The target is a dehydrogenase from Paenibacillaceae, or possibly one domain of it: MKHQAKNQQPELPKARNIRRTCQSELYRAIKRMKVWIPEDKVKAAEKLYFQKVAANLVWIHENRSNRQKQLEWWEAHVCDELVAILEVDRQRFADAFKDAYGG

The starting design is a 94-residue minibinder: NYGRELRELKAKIAKLAQQVAGAIFDKAPASRMNELKAKRDEYERQLMELDALVEANPGSPYYEEAARMVDALALHLRILESWIEEREEEIRAQ

Folding the sequences together gives this model.
Amino acid sequence: MKHQAKNQQPELPKARNIRRTCQSELYRAIKRMKVWIPEDKVKAAEKLYFQKVAANLVWIHENRSNRQKQLEWWEAHVCDELVAILEVDRQRFADAFKDAYGG
Amino acid sequence: NYGRELRELKAKIAKLAQQVAGAIFDKAPASRMNELKAKRDEYERQLMELDALVEANPGSPYYEEAARMVDALALHLRILESWIEEREEEIRAQ
């Protein structure tokens, strides 16, 4: 059986690439807030963000050219859980994340 | 009760995806790989049940959307399978 029978498109997304993207997006938002956050909280937030993205990869891919729709999804389904882990001001975090995302 | 059953199956599948992703993030050791394969197998079972539910209701006004969701979740299963495989290869290369 050919590997290509499971993938009719270019190579399936690699876990390490998705993880690095989530890590970078979160890092840029945290940097913009100019607050220090313990490393264990940052790592836990990275894991949660990765889990959320990983559970929604097909939807994210289908909407990859619509940054506003992706940010609305993030704010609706991801933001509050990240805020709970990071223990930061929600409005400051959401604003920083949207700014870093290219909005 | 159709809508409720759809939401419940979708939630179970999403939870399994999150659990596999968390283990991949943690760089799960060899001792956990059978657990991940079991979660993949459970994802597949839940997906087959969801597909059966959708196909038992072809007259639903939500049929086309639900059928597309099943296809998306099937592609997602292939992605998770590839991540488990990639992790196994990483372990073998250690």

Every structure and binding outcome here is a computed prediction, and none has been measured in the lab.

Is a variant with glutamate in place of the binder's Arg78 worth synthesizing if the goal is tighter binding? No, it is predicted to bind worse than the starting design. Position 78 sits on the third helix, where either side chain only grazes the target's Leu12, so the contacts don't explain the drop. Trading a positive charge for a negative one may matter at longer range or within the binder itself.

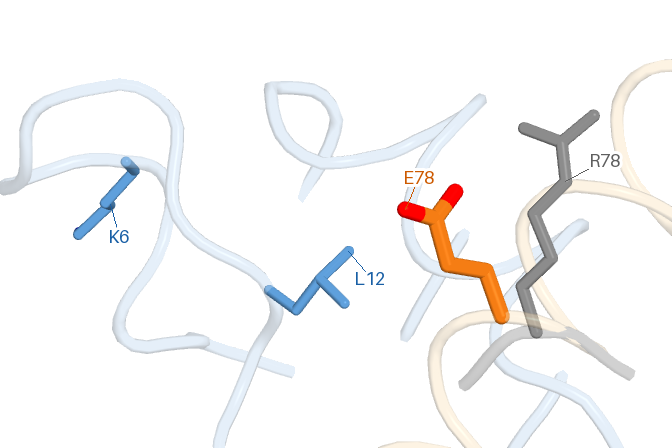
Glutamate in place of Arg78 near the target's Lys6 and Leu12, with the old side chain gray, the new one orange and target residues blue. In every panel, a dashed line is a polar contact in that particular model; the discussion ignores those that don't recur across predictions.

Imagine a binder that differs from the working design, still the starting sequence, only by tyrosine in place of Leu75. How would its affinity compare? The predicted affinity is roughly unchanged. Leucine, on the third helix, rests against the target's Val58, while the larger tyrosine leans on the target's Leu12 instead. One hydrophobic contact seems to be traded for another of similar value, and leucine stays.

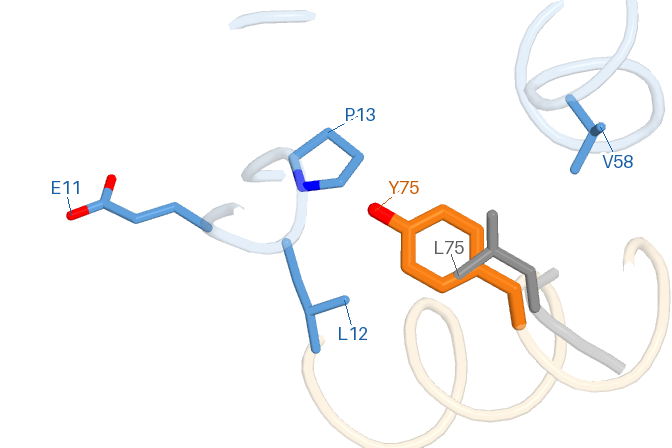
Tyrosine in place of Leu75, with the target's Leu12, Pro13 and Val58.

Suppose the binder had leucine in place of Phe25. What would happen to its binding? It is predicted to weaken sharply. From the first helix, the phenylalanine ring lies against the target's Phe50 and its charged neighbors Arg19, Lys43, Glu46 and Lys47, whose side chains have nonpolar stretches a ring can use. With leucine, the binder can no longer be placed reliably on the target, which suggests that hydrophobicity alone is not enough here.

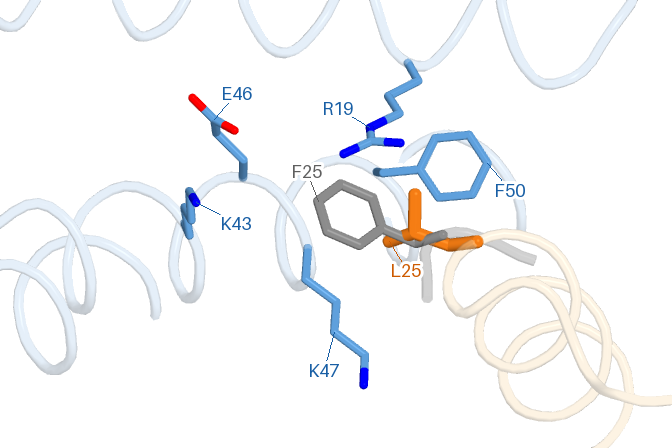
Leucine in place of Phe25, among the target's Arg19, Lys43, Glu46, Lys47 and Phe50.

Should leucine in place of the binder's Ala66 go into an affinity-maturation round? Yes, it boosts predicted binding and becomes part of the working design. Neither residue at this third-helix position keeps up any contact with the target, so the interface offers no explanation. Leucine is larger and also comfortable in a helix, and it may improve the binder's own packing.

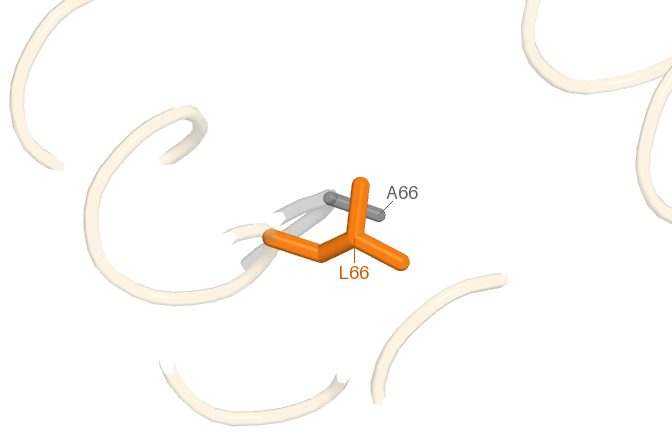
Leucine in place of Ala66, with no target residue close enough to draw.

Better, worse or a tie: which describes phenylalanine in place of the binder's Trp83? Worse, by a wide predicted margin. This third-helix tryptophan hydrogen-bonds to the backbone of the target's Pro13 and nestles among the target's Ala15, Ile18, Phe50, Ala54 and Leu57. The variant yields no dependable bound structure. Phenylalanine is smaller and has no ring NH to donate a hydrogen bond, and either shortfall could be responsible.

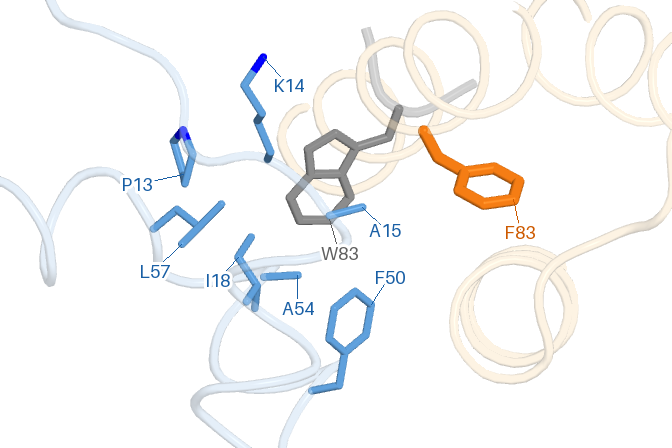
Phenylalanine in place of Trp83, with target residues including Pro13, Ile18, Phe50 and Leu57.

Would tryptophan in place of the binder's Asp26 be worth making for a tighter grip? No, the variant is expected to bind far worse. The aspartate, on the first helix, forms a salt bridge with the target's Lys47. Tryptophan lies against that lysine and the target's Lys43 but pairs with neither charge, and elsewhere the binder's Trp83 loses touch with the target's Ile18. The added bulk apparently cannot make up for these losses.

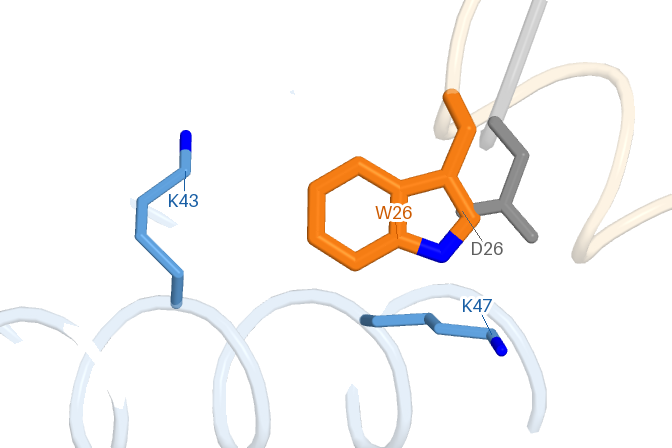
Tryptophan in place of Asp26, beside the target's Lys43 and Lys47.

Picture the working design with serine in place of Phe25. Where would its affinity stand? Much lower, according to the prediction. Serine touches the target's Phe50 and Gln51 but gives up the ring's contacts with Arg19, Lys43, Glu46 and Lys47. The losses spread along the first helix, as the binder's Gln18 lets go of the target's Gln51 and its Ala21 parts from the target's Phe50. A large ring at position 25 may help seat this whole stretch.

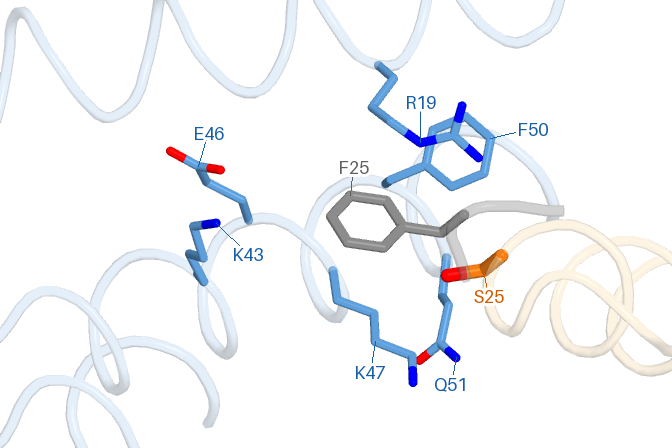
Serine in place of Phe25, with target residues including Arg19, Lys47, Phe50 and Gln51.

What would happen to binding with histidine in place of the binder's Arg78? Computed binding falls steeply. Arginine makes only glancing contact with the target's Leu12, yet with histidine the arrangement of the complex becomes uncertain. Direct contacts again fail to account for the result. Both histidine and glutamate give up a long, reliably positive side chain, so that may be what matters here.

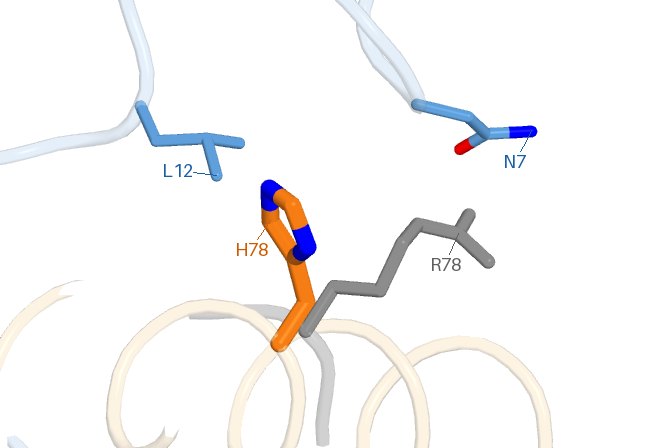
Histidine in place of Arg78, laid onto the earlier design's pose near the target's Asn7 and Leu12.

Does proline in place of the binder's Ala28 belong in affinity maturation? No, it badly undermines modelled binding. Ala28 lies in a loop and has no lasting contact with the target, but the proline variant cannot be positioned with any confidence. Proline restricts the backbone and removes an amide hydrogen, so it may distort the loop and disturb the binder's nearby Phe25 and Asp26.

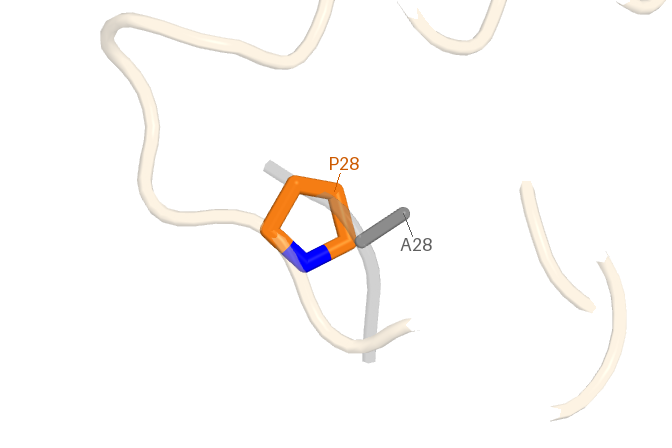
Proline in place of Ala28, with no target residue near enough to show.

Is tyrosine in place of the binder's Phe25 better, worse or a tie? The prediction is worse. Tyrosine keeps the packing against the target's Arg19, Glu46, Lys47 and Phe50, loses Lys43, and adds hydrogen bonds to the target's Gln23 and Glu46. New hydrogen bonds need not be a net gain: a hydroxyl must shed water to make them, and here it may also nudge the ring from its preferred position.

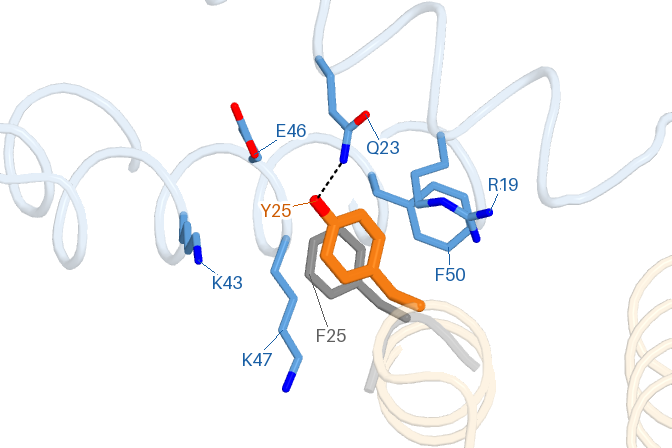
Tyrosine in place of Phe25, with target residues including Gln23, Lys43, Glu46 and Phe50.

If tighter binding is the aim, does valine in place of the binder's His76 merit synthesis? No, predicted binding is far weaker. From the third helix, histidine hydrogen-bonds to the backbone of the target's Ala54 and presses against Ala55, Leu57 and Val58. Valine's side chain cannot make that bond and scarcely reaches Val58.

The binder also shifts on the target. Its Asp71 gains a hydrogen bond to the target's His3, and its Ile79 moves from the target's Pro13 to Ala15 and Ile18. Meanwhile its Gln18 and Trp83 lose their hydrogen bonds to the target's Gln51 and Pro13, respectively. His76 therefore seems to help hold the interface in register.

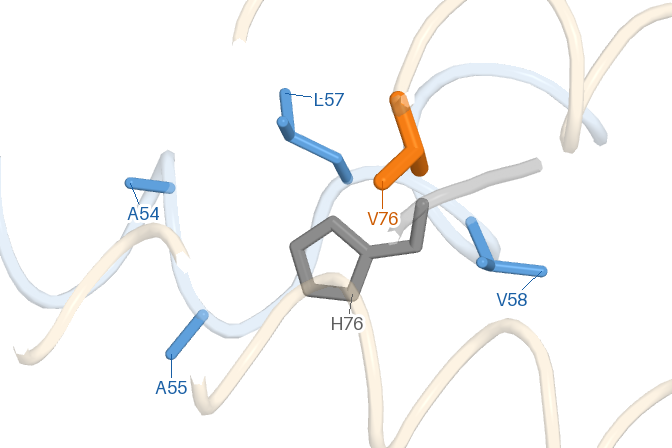
Valine in place of His76, with the target's Ala54, Ala55, Leu57 and Val58.

Imagine that the only substitution in the working design is aspartate in place of Gly22. How would affinity compare? It is computed to be far lower. Glycine, on the first helix, just brushes the target's Lys47 and Gln51, and with aspartate no trustworthy complex emerges. A nearby lysine is evidently no guarantee that an acid will fit. The short, charged side chain might be cut off from water, or repelled by the binder's Asp26 one turn away.

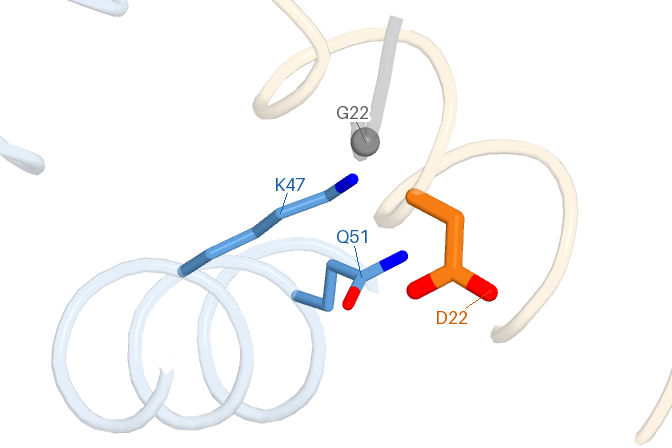
Aspartate in place of Gly22, laid onto the earlier design's pose beside the target's Lys47 and Gln51.

Suppose isoleucine were introduced in place of the binder's Ala21. How would binding respond? Little change is predicted, so alanine stays. On the first helix, isoleucine keeps alanine's contacts with the target's Phe50 and Gln51 and extends to Ala54 and Ala55. The binder's Phe25 gains a backbone hydrogen bond with the target's Arg19, but its Gln18 loses both its hydrogen bond and its packing with the target's Gln51. Gains and losses appear to cancel.

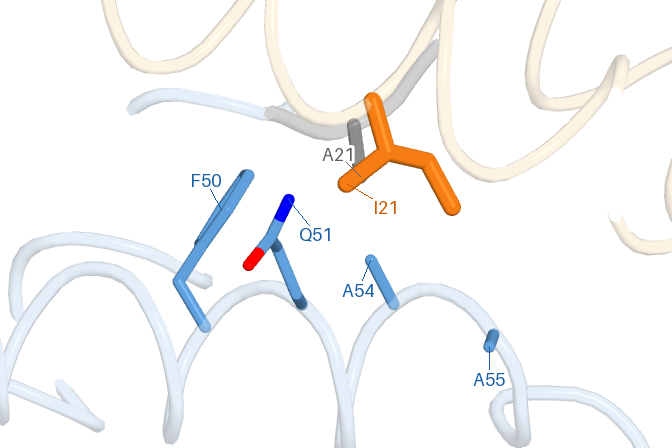
Isoleucine in place of Ala21, with the target's Phe50, Gln51, Ala54 and Ala55.

Should a maturation round include glutamate in place of the binder's Asp26? No, it lowers predicted binding. Glutamate preserves the packing and salt bridge with the target's Lys47. The binder even adds a backbone hydrogen bond between its Ile24 and the target's Arg19, and packing between its His76 and the target's Ala54. These contacts leave the decline unexplained, though a longer, more flexible side chain may cost more to hold in place.

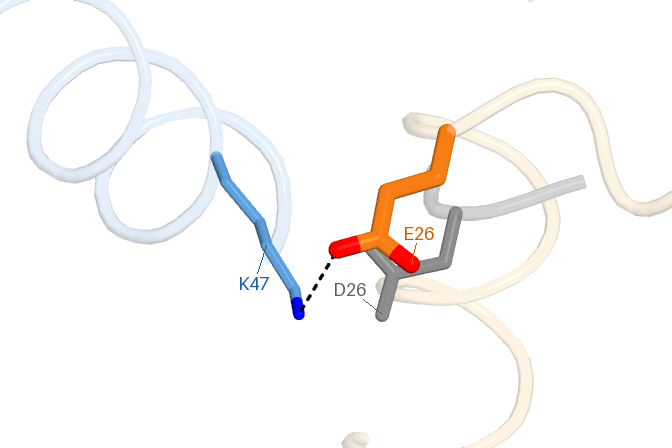
Glutamate in place of Asp26, next to the target's Lys47.

Which tag fits methionine in place of the binder's Gln18: better, worse or tie? Better, in the prediction, and it joins Leu66 in the working design. Both residues at this first-helix position make a backbone hydrogen bond with the target's Gln51 and lie against Gln51 and Ala55, so no new partner explains the gain. Methionine has a similar reach without the polar amide, and it may suit the small nonpolar surface of the target's Ala55 better.

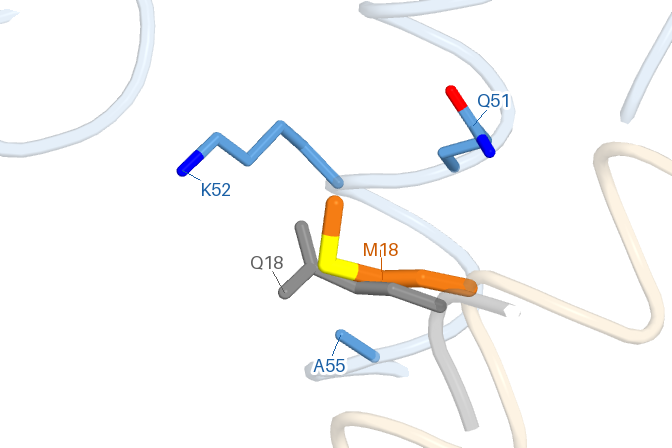
Methionine in place of Gln18, with the target's Gln51, Lys52 and Ala55.

Is tryptophan in place of the binder's Phe25 worth synthesizing for extra affinity? Probably not, since modelled binding looks unchanged. The bigger ring still meets the target's Arg19, Glu46, Lys47 and Phe50, and exchanges Lys43 for Gln23. Elsewhere, the binder's Ile24 and Ile79 come away from the target's Phe50 and Leu57, respectively. The site seems to accept another large, mostly nonpolar ring without rewarding its size, and phenylalanine is kept.

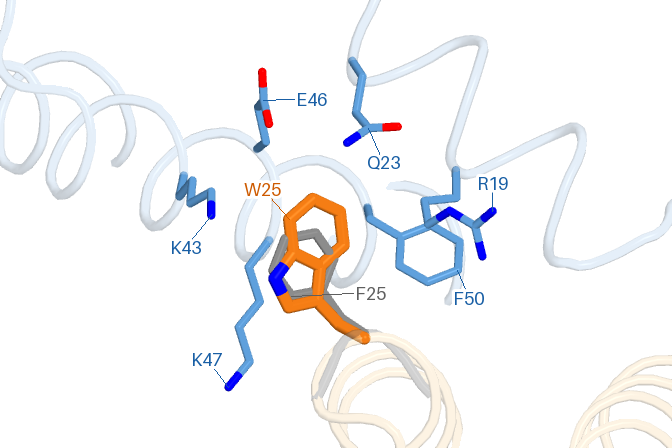
Tryptophan in place of Phe25, with target residues including Arg19, Gln23, Lys47 and Phe50.

Consider a variant that differs from the working design only by valine in place of Ala21. How would the two compare in affinity? The variant's predicted affinity is far lower. Valine retains the target's Phe50 and Gln51 and adds Ala54. However, the binder's Ala17 loses that same Ala54, and its Ala14 and Met18 lose the target's Ala55.

Size or branching alone cannot be the reason, because the larger, similarly branched isoleucine is tolerated, albeit in a design without Met18. Perhaps both disturb the first helix's fit, and only isoleucine reaches far enough to compensate.

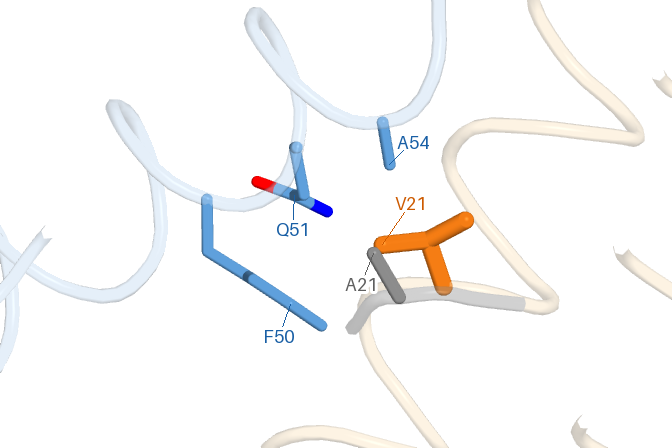
Valine in place of Ala21, with the target's Phe50, Gln51 and Ala54.

Say the binder carried glutamine in place of Gly22. What would that do to binding? Very little, by the prediction, and glycine remains. Where glycine only skims the target's Lys47 and Gln51, glutamine settles against Gln51. There appears to be room for a side chain here, which points to aspartate's charge or shape as the likelier source of its trouble.

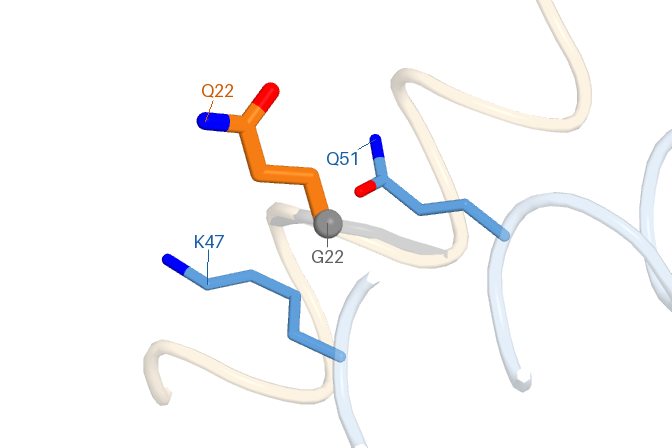
Glutamine in place of Gly22, beside the target's Lys47 and Gln51.

Should leucine in place of the binder's Glu88 be taken into affinity maturation? It is optional, as predicted binding seems unaffected, and the working design keeps glutamate. Neither side chain at this third-helix position engages the target consistently. The binder's nearby Glu86 does lose its salt bridge with the target's Arg16, which hints that this pairing is dispensable.

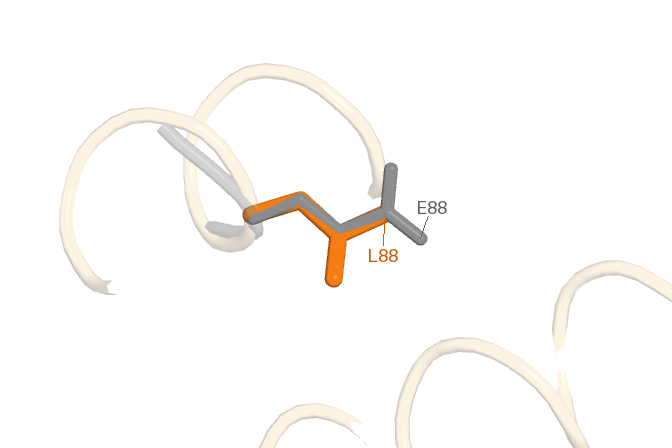
Leucine in place of Glu88, with no target residue within drawing range.

The best design overall carries leucine in place of Ala66 and methionine in place of Gln18. It is predicted to bind far better than the starting design, and its interface is modelled with confidence.

Its sequence is: NYGRELRELKAKIAKLAMQVAGAIFDKAPASRMNELKAKRDEYERQLMELDALVEANPGSPYYEELARMVDALALHLRILESWIEEREEEIRAQ

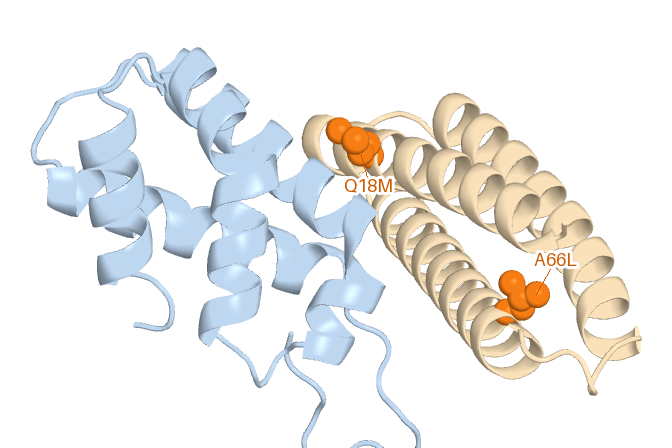
The whole final complex, with the target pale blue, the binder pale orange, and the substituted Met18 and Leu66 side chains as orange spheres.

So what does this target want from a binder? The predictions favor two helices covering the target's surface from Lys47 to Val58 and the neighboring stretch from Pro13 to Arg19, each helix with an aromatic anchor. On the binder's first helix, position 25 does best with phenylalanine or tryptophan, while tyrosine falls behind and leucine and serine fall far behind. On the third, Trp83 and His76 each combine ring packing with a hydrogen bond to the target's backbone, and the smaller nonpolar replacement tried for each carries a heavy predicted cost.

Around these anchors, the predictions favor methionine at binder position 18 and aspartate at 26, where it pairs with the target's Lys47 and even glutamate does worse. Alanine at 21 and glycine at 22 are sufficient: isoleucine and glutamine, respectively, bring no predicted gain, and valine at 21 and aspartate at 22 are best avoided. The binder tolerates tyrosine at 75 and leucine at 88. Binder positions with little or no target contact count as well, and there the predictions favor using leucine at 66, keeping Arg78 and leaving proline out of the loop at 28.